Nanobody mutations against an Opitutae DUF3293 protein

The target is the DUF3293 domain-containing protein from Opitutae bacterium.

Target sequence: MTLSPSPSRRGAFFFYADALAKTSMNPAYFETVFLVDPKFVGHPPERFAVITAHNPKDQLLDENENRRLLEKLEESLLDSDKSFFPVTGSSPDGTHKEAGFGISCTLREALCIGMGFNQNAIYWIERENLQVIECSSGKAQDLGSWKDRLRT

Starting nanobody sequence: QVQLVESGGGLVQAGGSLTLSCVASGRTSSIRRMGWFRQAPGKEREFVAAINWSDGNTNYADSVKGRFTISRDDAKNTVYLQMNSLKPEETAVYYCAANDRRLYSTSTEDYDYWGQGTQVTVSS

Co-folded model of the target and the binder:
Amino acid sequence: MTLSPSPSRRGAFFFYADALAKTSMNPAYFETVFLVDPKFVGHPPERFAVITAHNPKDQLLDENENRRLLEKLEESLLDSDKSFFPVTGSSPDGTHKEAGFGISCTLREALCIGMGFNQNAIYWIERENLQVIECSSGKAQDLGSWKDRLRT
Amino acid sequence: QVQLVESGGGLVQAGGSLTLSCVASGRTSSIRRMGWFRQAPGKEREFVAAINWSDGNTNYADSVKGRFTISRDDAKNTVYLQMNSLKPEETAVYYCAANDRRLYSTSTEDYDYWGQGTQVTVSS
């Protein structure tokens, strides 16, 4: 599943489509892998979020607009004295990528940051446990281990 | 400038414990992160543990997780490393390090200030 929206196949899945309609998150959020420079990968903070400023509300913007939004996110992190490292969220096939940061913070701070940059979801990692969390509701989906999604 | 002074090193038997201390002096208000690295004979200096000054969040090398604990005392500008269940391969010079940057990293080049080191020797 790419990060681009794709309709599920119709037919025998009508019952499952109703169950999935209870979530407001783009299905691509559940397949994301994380690209991180090797110098940051071995020993992450015990609690951190992965947040991008790209494509607010899941609406694709051009590269220049996304770069400017990412720069604003970085400035906000510096102004609020947060520790962070570069992380790029990627579709598994590599065709869609969103640059962002791993941010040492509390979950409440992570949700505030995500909402402040009009993100529908953020990722939350606590002691290797990875979740995707919808910013508006705080509803979380467990995605397993951070290390299993990590690519160097 | 920031100066870092380690103490608490020494000789201990395998399975034993030690507490290292690192006191920062000088322009300590600029410190954002403090931690510990170690260098065994003939090896590169490697990350052990660090703590962020602003939120107290910690990180550890996998080889020490569960046995070592890093902590801080803000009032004394001091960082402690409690080392339990020590192994002979942890014999090394332990260095205190600090940086004034918010970029999270476990690489030596991202730390601006270093102590002179304290020897820890774990006998079998």

All structures and effects on binding described here are a prediction model's plausible guesses, and none has been measured.

The first design makes the mutation R102Q in the binder's CDR3, where Arg102 forms a salt bridge with target Asp81 and hydrogen bonds to the backbone of Leu78 and Phe84. The change is predicted to be harmless but no improvement, so the starting nanobody remains the incumbent. Gln102 keeps the Phe84 bond and reaches the backbone of target Leu77 and Lys82, which may offset the lost charge pair.

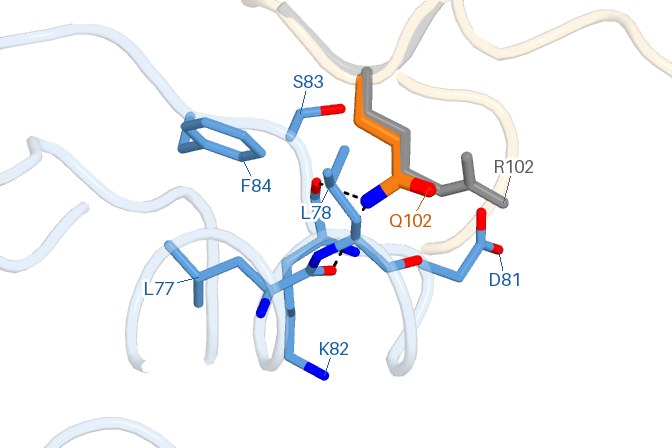
R102Q beside target Leu78, Asp81 and Phe84, with the old side chain in gray, the new one in orange and target residues in blue. Throughout, dashed lines are the polar contacts of just the one model drawn; a bond that most other predictions lack is treated as absent in the text.

T58K+R102I changes the same arginine along with CDR2 residue Thr58, whose backbone pairs with that of target Glu46. The design ranks worse and has no reliable docked position. Isoleucine cannot make the side-chain hydrogen bonds open to arginine or glutamine, but either mutation could be responsible.

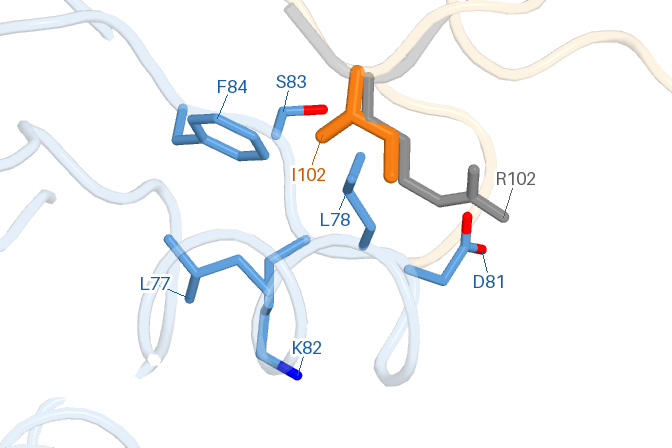
R102I laid onto the incumbent's pose, near target Leu78, Asp81 and Phe84.

D55S replaces a CDR2 aspartate that hydrogen bonds to target Ser104. Predicted affinity is lower. The binder's placement becomes uncertain, perhaps because a short, neutral serine is a poorer partner for the target's hydroxyl than a carboxylate is.

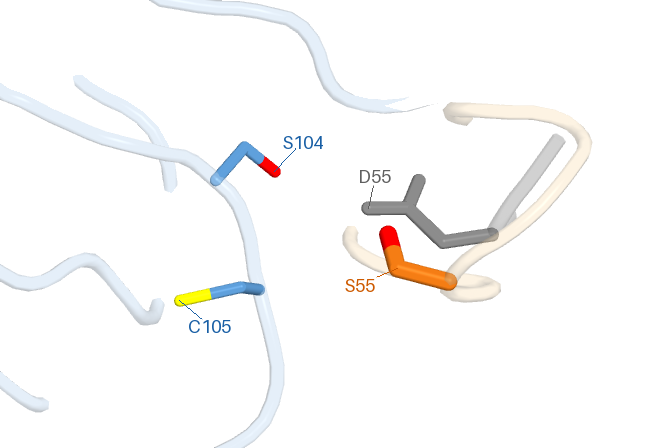
D55S beside target Ser104 and Cys105.

T106P alters a CDR3 threonine that rests against target His43. The modelled interaction gets much stronger, and this design becomes the incumbent. Pro106 still lies against His43, while binder Tyr60 gains contact with target Glu46 and binder Tyr104 loses its packing against target Phe84. Proline restricts the backbone, so it may hold the loop in a shape that suits the site.

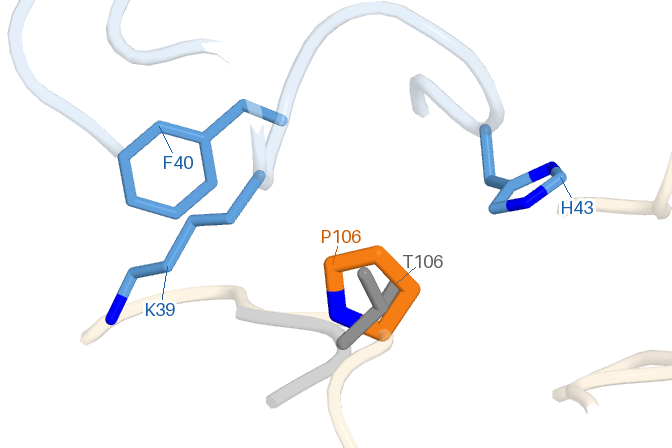
T106P with target Lys39, Phe40 and His43.

S54N changes a CDR2 serine that only grazes target Asp81. It is predicted to be helpful and joins T106P in the incumbent. Asn54 hydrogen bonds to the backbone of Asp81, probably because the longer side chain spans a gap that serine could not.

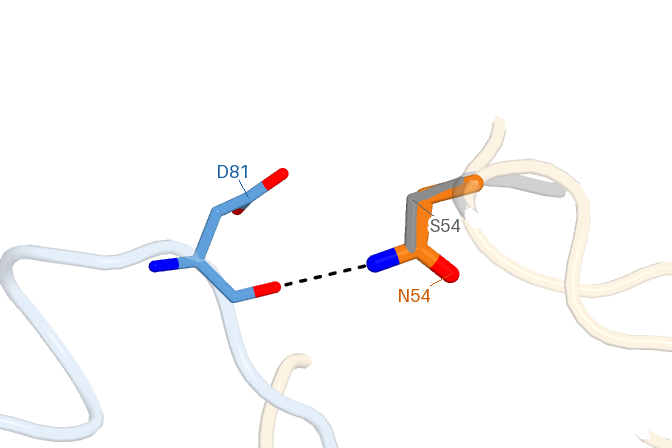
S54N next to target Asp81.

T58Y+D110E changes Thr58, the backbone partner of target Glu46, and CDR3 residue Asp110, which forms a salt bridge with target Lys39. The design ranks far worse. Both interactions survive, Tyr58 leans on Glu46, and binder Ser105 and Ser107 gain bonds to the Lys39 backbone. However, binder Tyr60, Lys65 and Tyr104 lose contacts with target Glu46, Glu128 and Phe40, respectively. The larger side chains may shift the interface, though their separate effects are unknown.

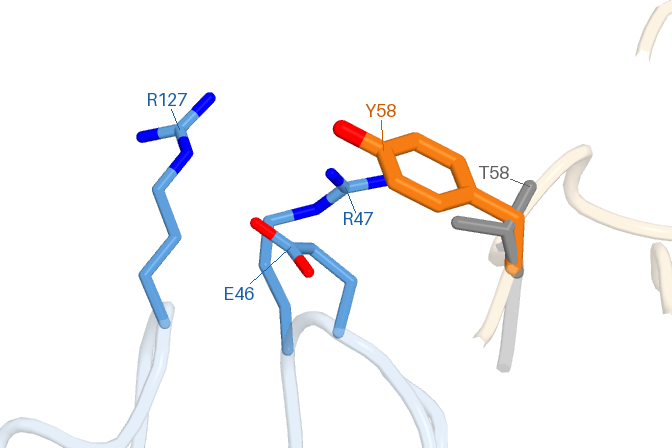
T58Y near target Glu46, Arg47 and Arg127.

N52H replaces another CDR2 residue that hydrogen bonds to target Ser104. It is expected to reduce affinity. His52 keeps that bond, but the salt bridge from binder Asp110 to target Lys39 disappears, suggesting that fitting the ring disturbs the binder's seating.

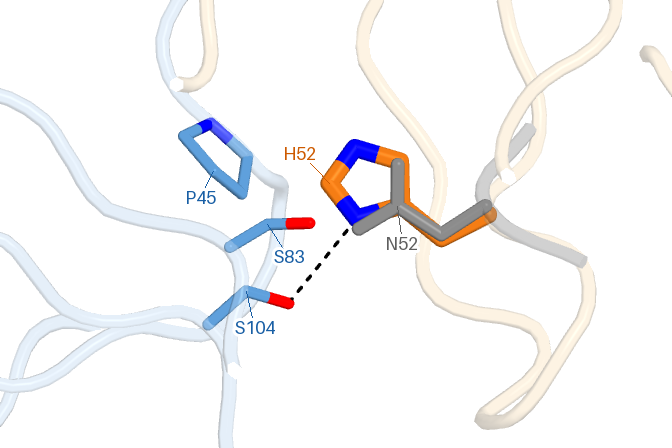
N52H among target Pro45, Ser83 and Ser104.

T58Q+Y104I pairs a change at Thr58, opposite target Glu46, with one in CDR3. There Tyr104 lies against target Phe40, Pro44, Pro45 and Phe85 and bonds to the backbone of His43 and Phe84. Predicted affinity is higher, and both mutations enter the incumbent. The backbone pairings with Glu46 and Phe84 persist, and Ile104 nestles against target Pro45, Ser83, Phe84 and Phe85. Binder Leu103 trades target Phe84 for Phe40, and binder Asn59 and Arg102 gain packing against target Pro45 and Asp81, respectively, although binder Arg33 loses a bond to target Ser83. A compact hydrophobic residue may fit this patch more closely, but neither mutation is tested alone.

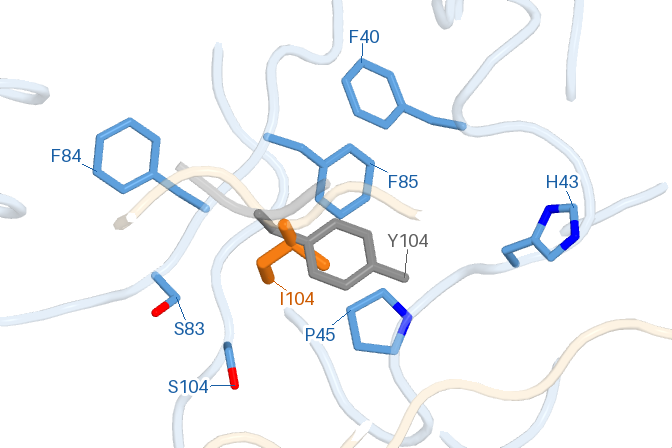
Y104I surrounded by target Phe40, Pro45, Phe84 and Phe85.

N52V+R102N replaces the asparagine bonded to target Ser104 and the arginine that engages target Leu78, Asp81 and Phe84. The pair is predicted to be very harmful, and no dependable complex emerges. Valine has no polar side-chain group and asparagine lacks arginine's reach and charge, so both sites may suffer.

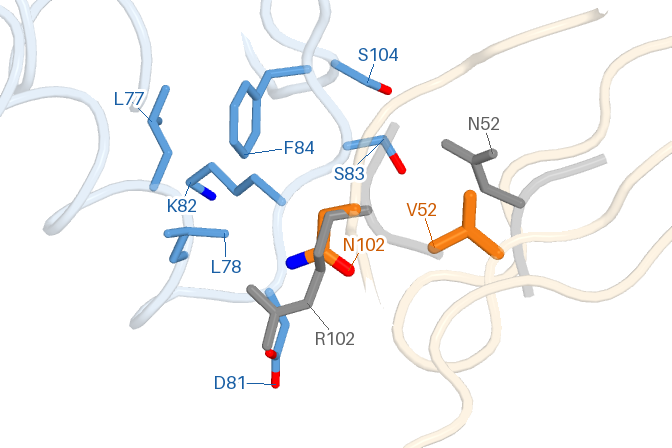
N52V+R102N with target Leu78, Asp81, Phe84 and Ser104.

S105R changes a CDR3 serine that now just brushes target Lys39 and Phe40. The modelled interaction gets much weaker, with no trustworthy binding geometry. Arginine may be too bulky here, and its positive charge would sit close to that of Lys39.

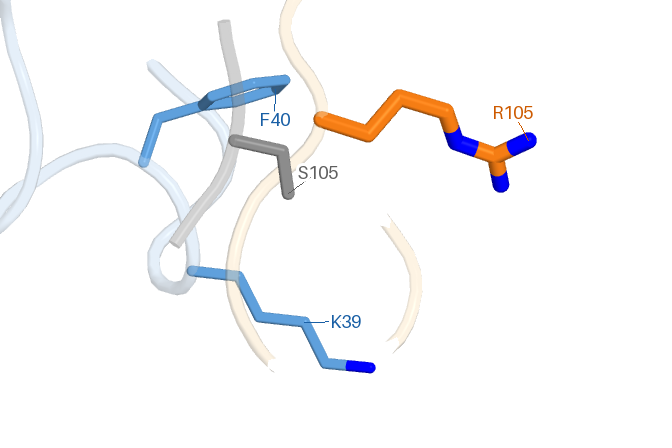
S105R beside target Lys39 and Phe40.

R101N replaces a CDR3 arginine in marginal contact with target Ser83. Predicted affinity is far lower. Asn101 makes no consistent contact, binder Leu103 leaves target Phe85, and binder Asn59 and Tyr60 gain hydrogen bonds to target Pro44 and His43. These small shifts do not explain so large a loss.

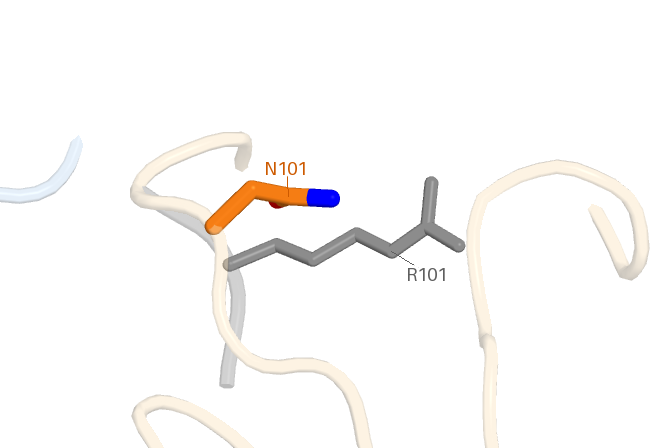
R101N, with no target residue close enough to draw.

N57A+R102Y changes CDR2 residue Asn57, which bonds to target Ser104 and the backbone of Glu46 and Arg47, together with Arg102, the partner of target Asp81. The design ranks far worse and cannot be placed with confidence. Losing the amide's hydrogen bonds, swapping a flexible cation for a rigid ring, or both could account for this.

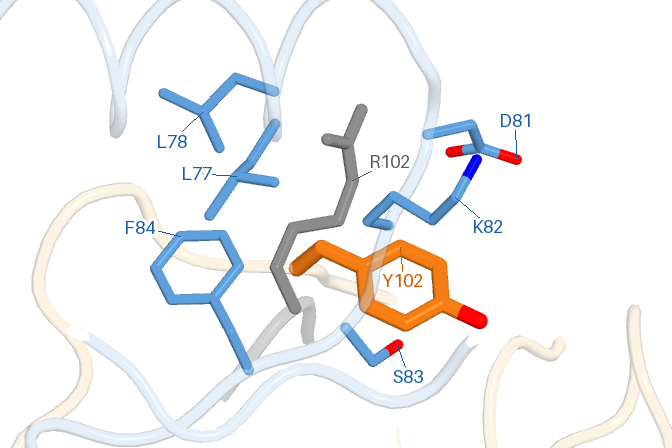
R102Y laid onto the incumbent's pose, near target Leu78, Asp81 and Phe84.

R32Y+I104V alters CDR1 residue Arg32, also in a salt bridge with target Asp81, and Ile104, seated by target Pro45, Phe84 and Phe85. It is expected to reduce affinity greatly, and the arrangement of the complex is uncertain. Tyrosine removes a charge and valine fills less space, and either may matter.

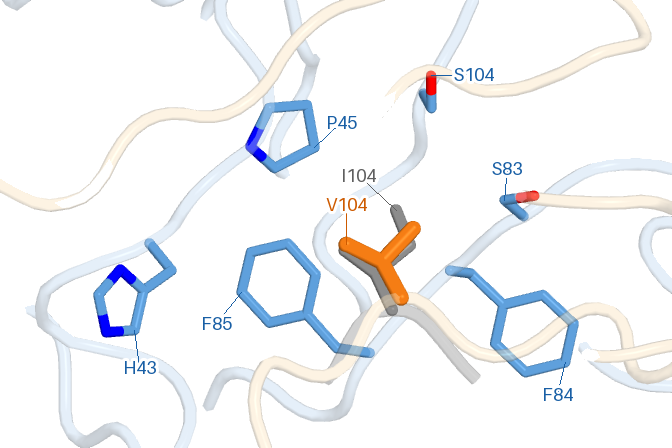
I104V among target Pro45, Ser83, Phe84 and Phe85.

D55N+S105Q changes the aspartate bonded to target Ser104 and the serine at the edge of target Lys39 and Phe40. The combination is predicted to be very harmful and yields no reliable pose. Given the earlier single mutations at these positions, lost charge at 55 and added bulk at 105 are both plausible causes.

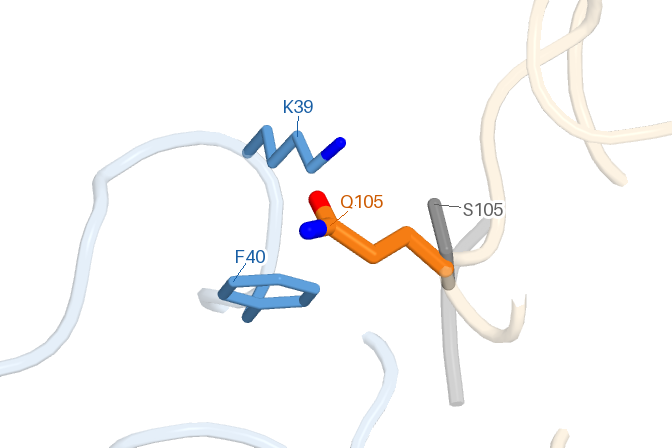
S105Q laid onto the incumbent's pose, beside target Lys39 and Phe40.

R32H changes only the CDR1 arginine paired with target Asp81. The modelled interaction gets weaker. His32 hardly reaches Asp81, as might be expected of a shorter, mostly neutral side chain. New packing of binder Arg102 against target Lys82 and a salt bridge from binder Glu109 to target Lys39 apparently do not compensate.

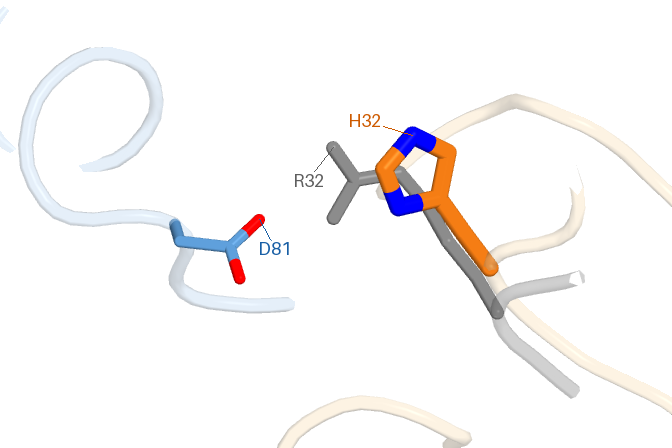
R32H next to target Asp81.

The best design overall is S54N+T58Q+Y104I+T106P, which ranks far better than the starting nanobody and has a confidently predicted interface.

Final sequence: QVQLVESGGGLVQAGGSLTLSCVASGRTSSIRRMGWFRQAPGKEREFVAAINWNDGNQNYADSVKGRFTISRDDAKNTVYLQMNSLKPEETAVYYCAANDRRLISPSTEDYDYWGQGTQVTVSS

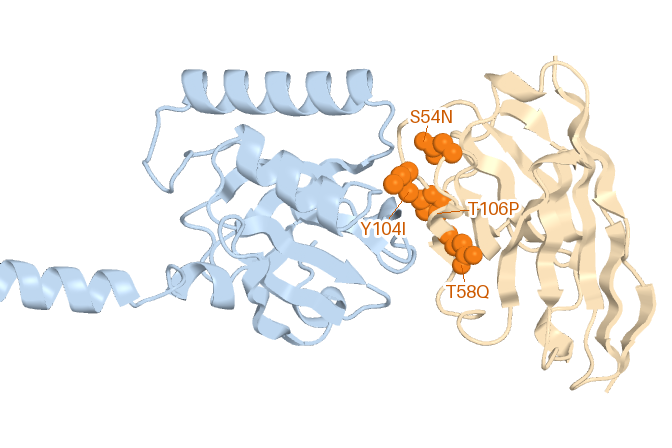
The final complex, with the target in pale blue, the binder in pale orange and side chains that differ from the start as orange spheres.

Against this target, the predictions favor a CDR3 that pairs its backbone with target Phe84 and covers the surface around target Phe40, His43, Pro45 and Phe85 with nonpolar side chains: Leu103, Ile104 and Pro106. Proline at 106 brings the largest predicted gain, while Ile104 is supported only in combination with Gln58.

Around that patch they favor complementary polar groups. Binder Arg32 and Arg102 supply positive charge to target Asp81, with glutamine an acceptable substitute at 102, and binder Asn54 reaches the Asp81 backbone. Binder Asn52, Asp55 and Asn57 converge on target Ser104, and the backbone of binder position 58 pairs with target Glu46. Binder Asp62, Lys65 and Asp110 form salt bridges with target Lys147, Glu128 and Lys39, respectively, though none is tested by itself.

The predictions argue against enlarging binder Ser105, giving up arginine at 32 or 101, or replacing the CDR2 side chains around target Ser104. Positions 101 and 105 suggest that a residue with little target contact is not necessarily free to change.